# Reviewing an antibody Fv against LsrG

One arginine stands apart at this site on LsrG, a bacterial enzyme that modifies the signal autoinducer-2: it sits on a strand, while the other site residues lie in helices and loops. All structures and effects here are predicted, and none is measured.

Target: MFVVTVYLSIDPQQVASFRKTVLKHANNSLTKEEGCRRFDVSFDPDNDTRVLIYEQYDDRAAFDVHTASDHFKWFGDTAGPWIADKQLDTWELADGSLTQ

Starting Fv: VH: QVQLQQSGGGLVQPGGSMKIFCAASGFTFKDYWMDWVRQSPEKGLEWVAEIEPYVLDYETYYAESVKGRFTITRDDSKSRMSLQMNSLRAEDTGIYYCSGANYEEIYWGQGTTVTVSS VL: DIQLTQTPLSLPVSLGDQASISCRSSQSLPKGHIRGSLHWYLQKPGQSPKLLIYKVSNRESGVPDRFSGSGSGTDFTLKISSVEAEDLGVYFCSQARDRLTFGGGTKLEIK

Structure prediction before any mutation:
């Protein structure tokens, strides 16, 4: 399993719009991609401008399909102007992980 | 045991109104896309309306043939979905099924008959 | 919306024949999750549609192994290796990658 984490800081005036847009992006990723297994969006309970996205893919090639997708482009075009800061990291899920 | 139990339906005149219901049990209703699908001899299985789960803000979608006449709603506290059908036409006659799905599961109700006839 | 085109519309068979039903999607369908994938239903006379095959190739519980699904991308096939009387009825493919849509149905009937 190939893991991606994304930490985002969102323009405070656009948090409500971002929440709707990113959840539609999560649904598009889960329903339209062969290899997207998990796409979890979390908001900091004390600062709703801080967002964590936790993503799981079959492998790096599946993540490359995600980043080349029409819904990825739509998300970038729509929500990109609202993102003040972004940190993306990639990981390999450890063998024998108990996550489902 | 998972169940989608349908109720309502029956005979109605053209131009009339009717409401049909789908009651869910055995799964976490709020997390499911809920759909109405109808079946007639002329058109086979035809999607009618969808209401998205809570996390997608309950967005609703309608087939072009029913837009402006039909309204889908859900009450997650009662695990129930409804379809309000107004300005009914003969071509709305059929068996109406409710369906629920998420990323892992699909369920169907037993169907209820709606007959629009003079 | 994604169109599903089934062929043939009517499939007359003798008991024991192999049957093959095609479903073509206007857009590519993945296999990973229920919402995005292609499914097959059987509807017997006087009954509601029953899920037969989910996510292209997975048999629903209680479905005999003479049923098999295959395909990827836009082209999908349901096969019955040896038709039995209980298999007669109308077969539908479905998807919900965008809006829920169905194929036109294939009536499996005796010659």

Numbering is sequential along each chain. Binder residues are marked heavy-chain or light-chain, and all others belong to the target. Each step modifies the reference, the best design so far.

## 1. Light-chain G32K + H33Q + R35S

In CDR-L1, light-chain Gly32 grazes Glu34 and Arg37, light-chain His33 meets Leu30 and hydrogen-bonds to the Cys36 backbone, and light-chain Arg35 rests on Thr31. The variant's predicted affinity comes out behind the reference. No reliable pose emerges, though losing the ring against Leu30 may contribute.

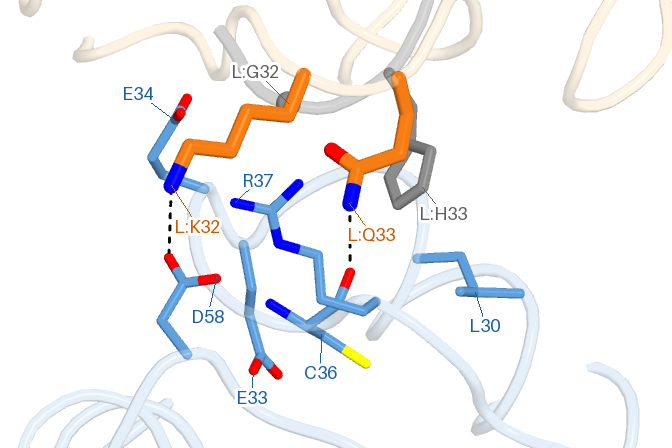
Light-chain H33Q and G32K near target Leu30, Cys36 and Arg37, with old side chains gray, new ones orange and target residues blue. In every panel, a dashed line is a polar contact in that particular model; the text goes by what most predictions agree on, which may be fewer bonds.

## 2. Heavy-chain V55T + D57M, light-chain P30R

In CDR-H2, heavy-chain Val55 brushes Leu23 and heavy-chain Asp57 forms a salt bridge with Lys20; light-chain Pro30 lies against Lys32, Glu33 and Glu34. The predicted outcome is a large loss. The pose is uncertain, but methionine cannot pair with lysine's charge, a plausible cost.

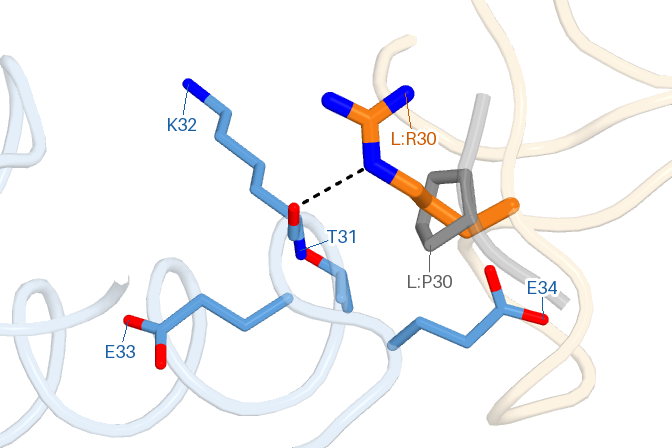
Light-chain P30R beside target Lys32, Glu33 and Glu34.

## 3. Heavy-chain V55L + L56V + Y103G

Heavy-chain Val55 skims Leu23, and heavy-chain Leu56 covers Leu23, Lys24 and Asn27. In CDR-H3, heavy-chain Tyr103 hydrogen-bonds to Asn27 and contacts Leu30 and Thr31. These swaps are expected to weaken binding sharply. No dependable pose results; two shrunken side chains may leave the helix poorly covered.

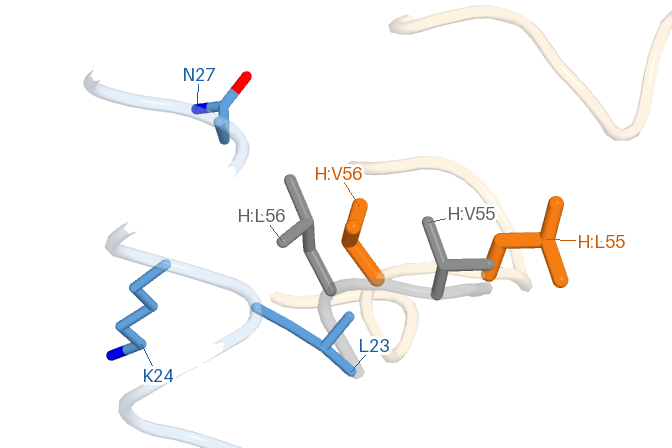
Heavy-chain L56V and V55L, overlaid on the reference pose, by target Leu23, Lys24 and Asn27.

## 4. Light-chain R35Y + G36T + R97W

Light-chain Arg35 leans on Thr31, which light-chain Gly36 only grazes, and light-chain Arg97 in CDR-L3 lies against Lys32. With these swaps, the modelled binder falls far below the reference. Its placement is unresolved, but stiff aromatics may fit this polar patch less readily than flexible arginines.

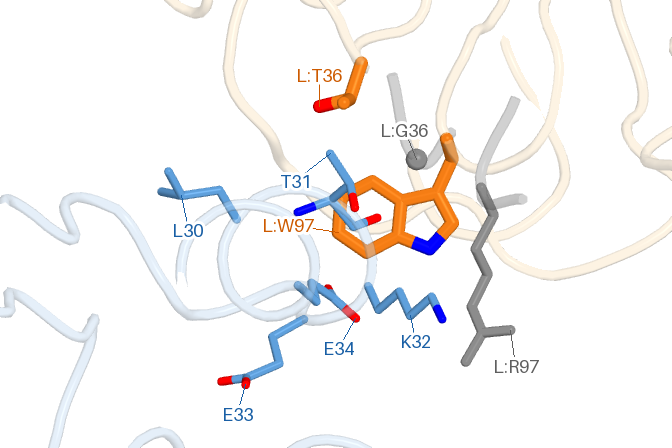
Light-chain R97W and G36T near target Thr31 and Lys32.

## 5. Heavy-chain D57G, light-chain G32E + R35Q

Heavy-chain Asp57 pairs with Lys20, light-chain Gly32 skims Glu34 and Arg37, and light-chain Arg35 contacts Thr31. Predicted binding worsens greatly. Without a trustworthy pose, the suspects include the deleted salt bridge and a new negative charge near Glu34.

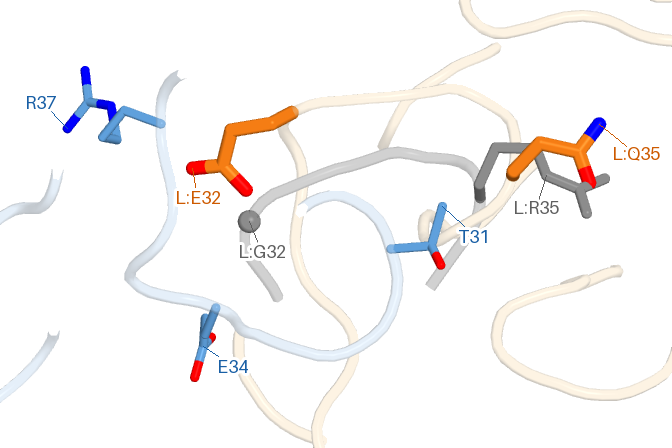
Light-chain R35Q and G32E near target Thr31, Glu34 and Arg37.

## 6. Light-chain K31Y + H33M + D98Y

Light-chain Lys31 makes a backbone hydrogen bond with Glu34, light-chain His33 engages Leu30 and Cys36, and light-chain Asp98 forms a salt bridge with Lys32. Computed affinity comes out far behind the reference. No pose is convincing; removing the charges that complement Glu34 and Lys32 may be responsible.

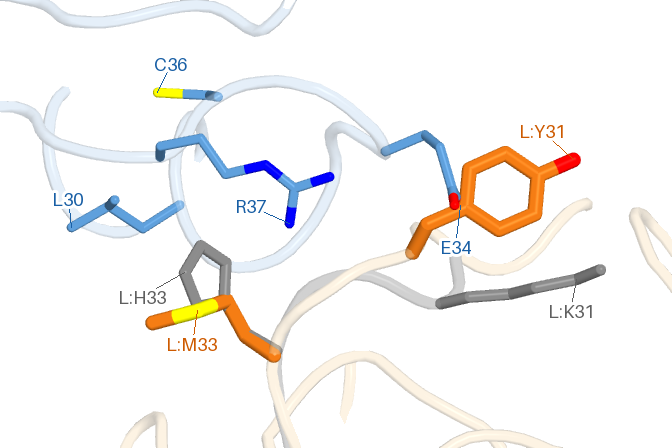
Light-chain K31Y and H33M, overlaid on the reference pose, by target Leu30, Glu34 and Cys36.

## 7. Heavy-chain L56M, light-chain G32A + G36R

Heavy-chain Leu56 spans Leu23, Lys24 and Asn27, while light-chain Gly32 brushes Glu34 and Arg37 and light-chain Gly36 brushes Thr31. The prediction is a heavy loss. The pose is unsettled, though the new arginine could crowd the region around Thr31.

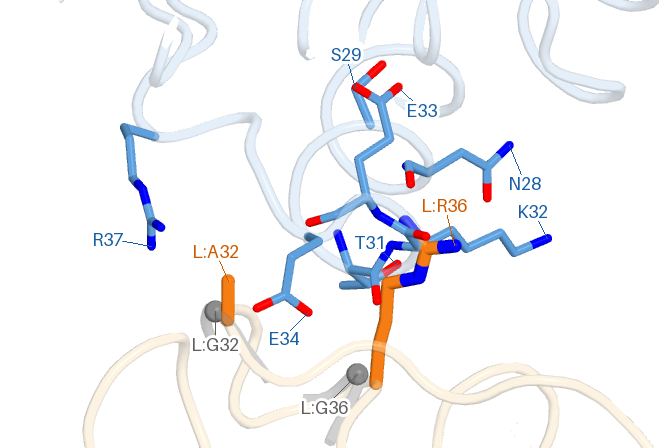
Light-chain G36R and G32A, overlaid on the reference pose, by target Thr31, Glu34 and Arg37.

## 8. Heavy-chain V55Y + Y103L, light-chain G32Y

Heavy-chain Val55 hardly reaches Leu23, and light-chain Gly32 hardly reaches Glu34 and Arg37. Heavy-chain Tyr103 contacts Asn27, Leu30 and Thr31. The swaps are expected to improve binding, and this variant becomes the reference.

Light-chain Tyr32 now lies against Arg37 and Asp58, hydrogen-bonding to both, and heavy-chain Tyr55 rests on Leu23. Heavy-chain Leu103 keeps only Leu30, so the hydrogen bond to Asn27 appears dispensable. Elsewhere, heavy-chain Tyr61 gains a hydrogen bond to Lys24, and light-chain Ser28 one to Glu34. The new tyrosines probably fill space that smaller residues left open, although no swap is tested alone.

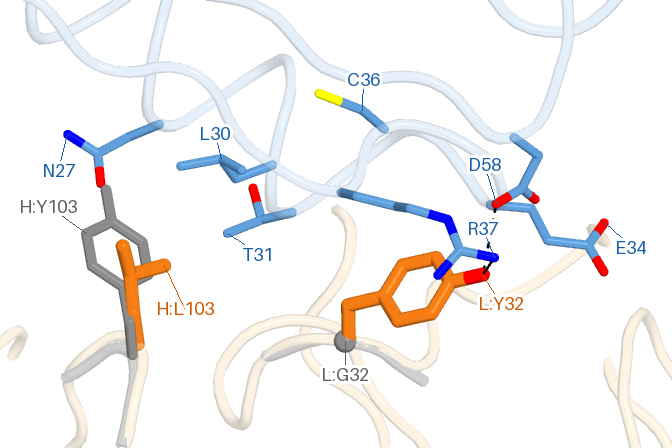
Light-chain G32Y and heavy-chain Y103L by target Leu30, Arg37 and Asp58, with the old binder overlaid on the new pose.

## 9. Heavy-chain L103H, light-chain P30T + H33W

Heavy-chain Leu103 and light-chain His33 share Leu30, the histidine now bonding to the Arg37 backbone; light-chain Pro30 sits on Thr31. The modelled binder roughly matches the reference, which stays.

Both new rings contact Leu30, but the backbone bond disappears and light-chain Thr30 finds no lasting partner. The pose shifts: heavy-chain Asp31 gains a salt bridge to Arg19, while heavy-chain Glu52 loses one to Lys24. These exchanges may cancel out.

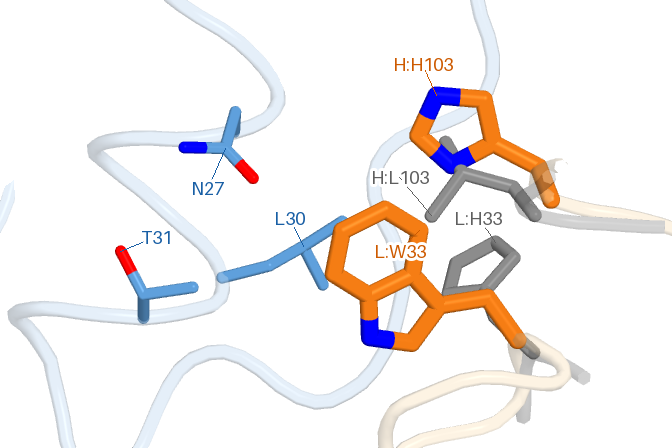
Light-chain H33W and heavy-chain L103H by target Leu30, with the old binder overlaid on the new pose.

## 10. Heavy-chain L56H + L103I, light-chain H33V

Heavy-chain Leu56 lies on Leu23 and Lys24, while heavy-chain Leu103 and light-chain His33 flank Leu30. Predicted binding worsens markedly. No credible pose remains; isoleucine and valine, branched near the backbone, may cover Leu30 poorly.

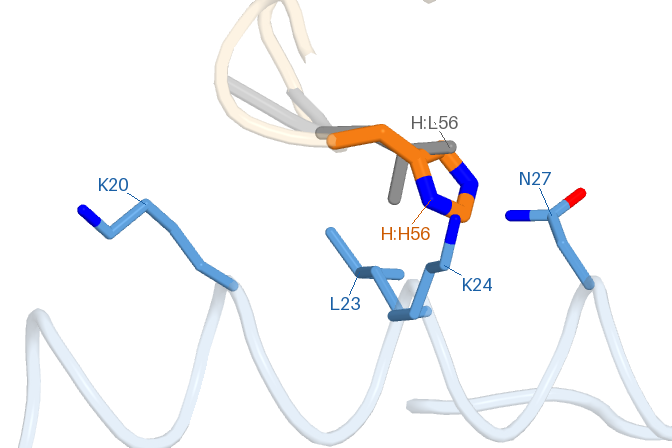
Heavy-chain L56H, overlaid on the reference pose, by target Leu23 and Lys24.

## 11. Light-chain K31Y + R35G + D98I

Light-chain Lys31 now only skims Glu34, light-chain Arg35 meets Thr31, and light-chain Asp98 pairs with Lys32. Predicted affinity lands far behind the reference. The pose is indeterminate, but losing both the Thr31 packing and the salt bridge could explain the drop.

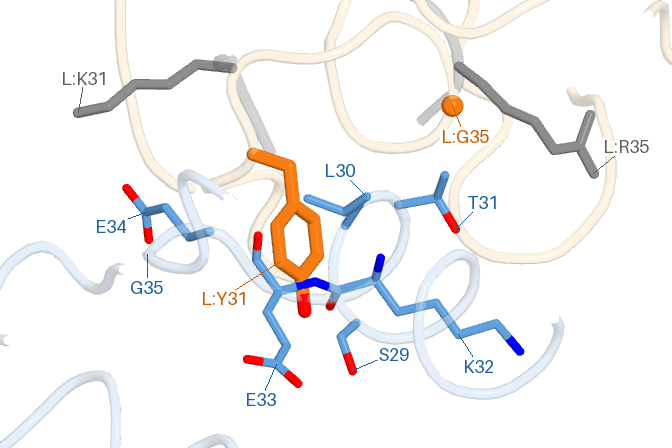
Light-chain K31Y and R35G, overlaid on the reference pose, by target Thr31 and Glu34.

## 12. Heavy-chain Y55L, light-chain L29I + D98P

Heavy-chain Tyr55 covers Leu23, light-chain Leu29 grazes Glu34, and light-chain Asp98 bridges to Lys32. The computed outcome is a large loss, with no firm pose. Proline removes the charge and may distort CDR-L3, while leucine may cover Leu23 less well than tyrosine.

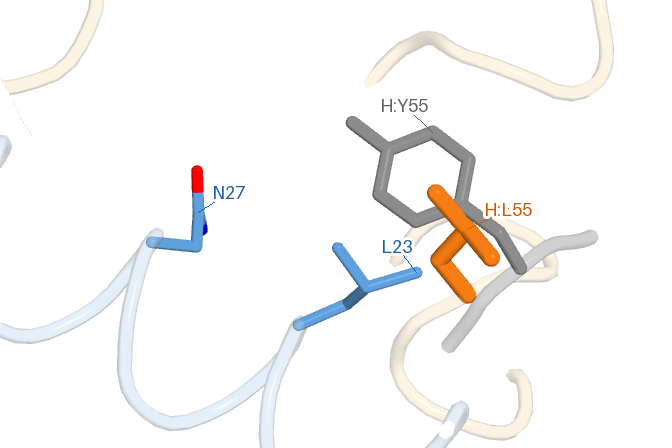
Heavy-chain Y55L beside target Leu23 and Asn27.

## 13. Heavy-chain L56D, light-chain P30I + K31L

Heavy-chain Leu56 contacts Leu23 and Lys24, light-chain Pro30 touches Thr31, and light-chain Lys31 brushes Glu34. The swaps are expected to weaken binding severely. The geometry is uncertain, but a carboxylate is probably a poor neighbor for hydrophobic Leu23.

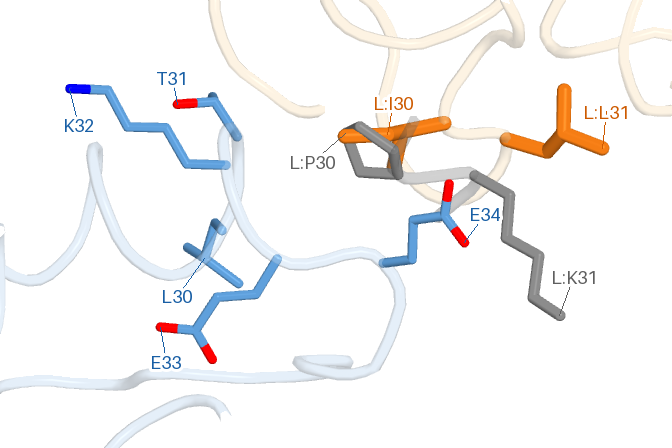
Light-chain P30I and K31L near target Thr31 and Glu34.

## 14. Heavy-chain L56P + D57M, light-chain D98R

Heavy-chain Leu56 rests on Leu23 and Lys24; heavy-chain Asp57 and light-chain Asp98 pair with Lys20 and Lys32, respectively. The modelled binder badly underperforms the reference and has no reliable pose. Neither salt bridge can survive, and arginine likely repels Lys32.

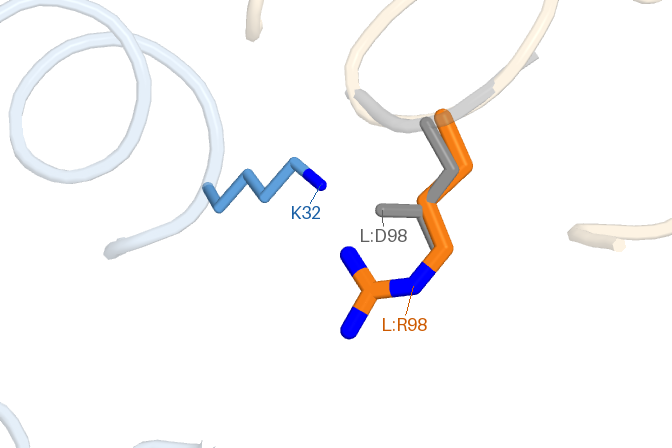
Light-chain D98R, overlaid on the reference pose, by target Lys32.

## 15. Heavy-chain A101I + E105D, light-chain A96G

These CDR-H3 and CDR-L3 residues have no persistent contact with the target. Predicted binding improves, and the variant becomes the reference. The replacements make no steady contact either, so the interface does not explain the gain; altered loop shape is one possibility.

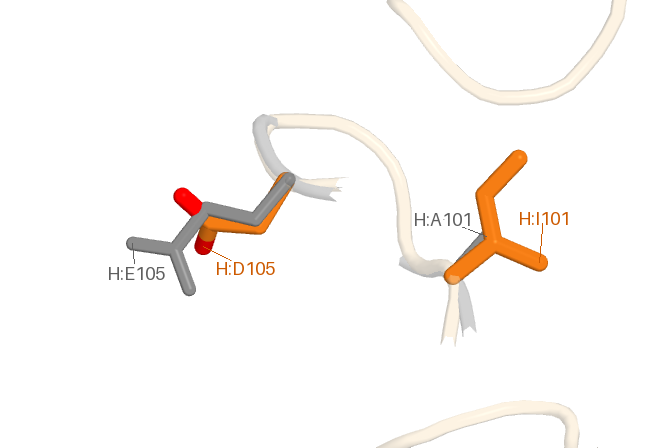
Heavy-chain A101I and E105D, with no target residue close enough to draw.

## 16. Heavy-chain D31N + I106L, light-chain R99P

None of these residues, in CDR-H1, CDR-H3 and CDR-L3, steadily touches the target. Predicted affinity comes out ahead of the reference, and the swaps are kept.

The new residues also stay off the target, but light-chain Arg97 now contacts Thr31 and hydrogen-bonds to its backbone, and light-chain Pro30 regains Glu33. Heavy-chain Glu52 loses its salt bridge to Lys24, and light-chain Gly73 its backbone bond to Glu34. The proline may help by stiffening CDR-L3, though its effect is not isolated.

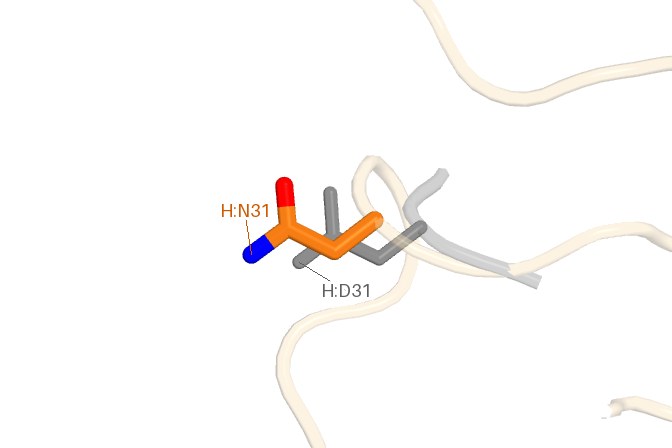
Heavy-chain D31N, with no target residue close enough to draw.

## What LsrG wants from a binder

The best design combines steps 8, 15 and 16. It is predicted to bind far better than the start, with a confidently modelled interface.

Final Fv: VH: QVQLQQSGGGLVQPGGSMKIFCAASGFTFKNYWMDWVRQSPEKGLEWVAEIEPYYLDYETYYAESVKGRFTITRDDSKSRMSLQMNSLRAEDTGIYYCSGINLEDLYWGQGTTVTVSS VL: DIQLTQTPLSLPVSLGDQASISCRSSQSLPKYHIRGSLHWYLQKPGQSPKLLIYKVSNRESGVPDRFSGSGSGTDFTLKISSVEAEDLGVYFCSQGRDPLTFGGGTKLEIK

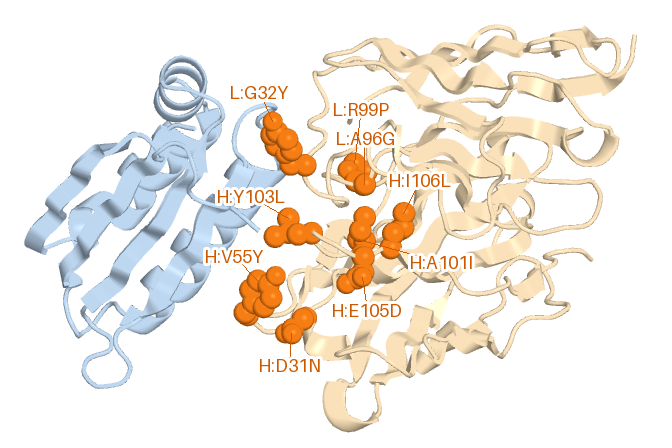
The final complex, with the target pale blue, the binder pale orange and side chains that differ from the start as orange spheres.

Because swaps always come in threes, preferences at single positions are inferences. The predictions favor acidic partners for two target lysines: heavy-chain Asp57 and Glu59 for Lys20, and light-chain Asp98 for Lys32.

They also favor covering the helix with heavy-chain Tyr55 and Leu56 on Leu23, heavy-chain Trp33 on Asn27, and heavy-chain Leu103 and light-chain His33 on Leu30. Histidine and tryptophan, respectively, appear tolerable together at those last two positions.

Arg37 and Asp58 suit a ring that can also hydrogen-bond, as light-chain Tyr32 does. Light-chain Ser28 offers a hydroxyl to Glu34, and light-chain Pro30, Arg35 and Arg97 surround Thr31.

The predictions argue against replacing heavy-chain Leu56 or Asp57, or light-chain Arg35 or Asp98, and against losing the ring at light-chain position 33: every such variant fares worse. Loop positions just off the interface remain worth exploring.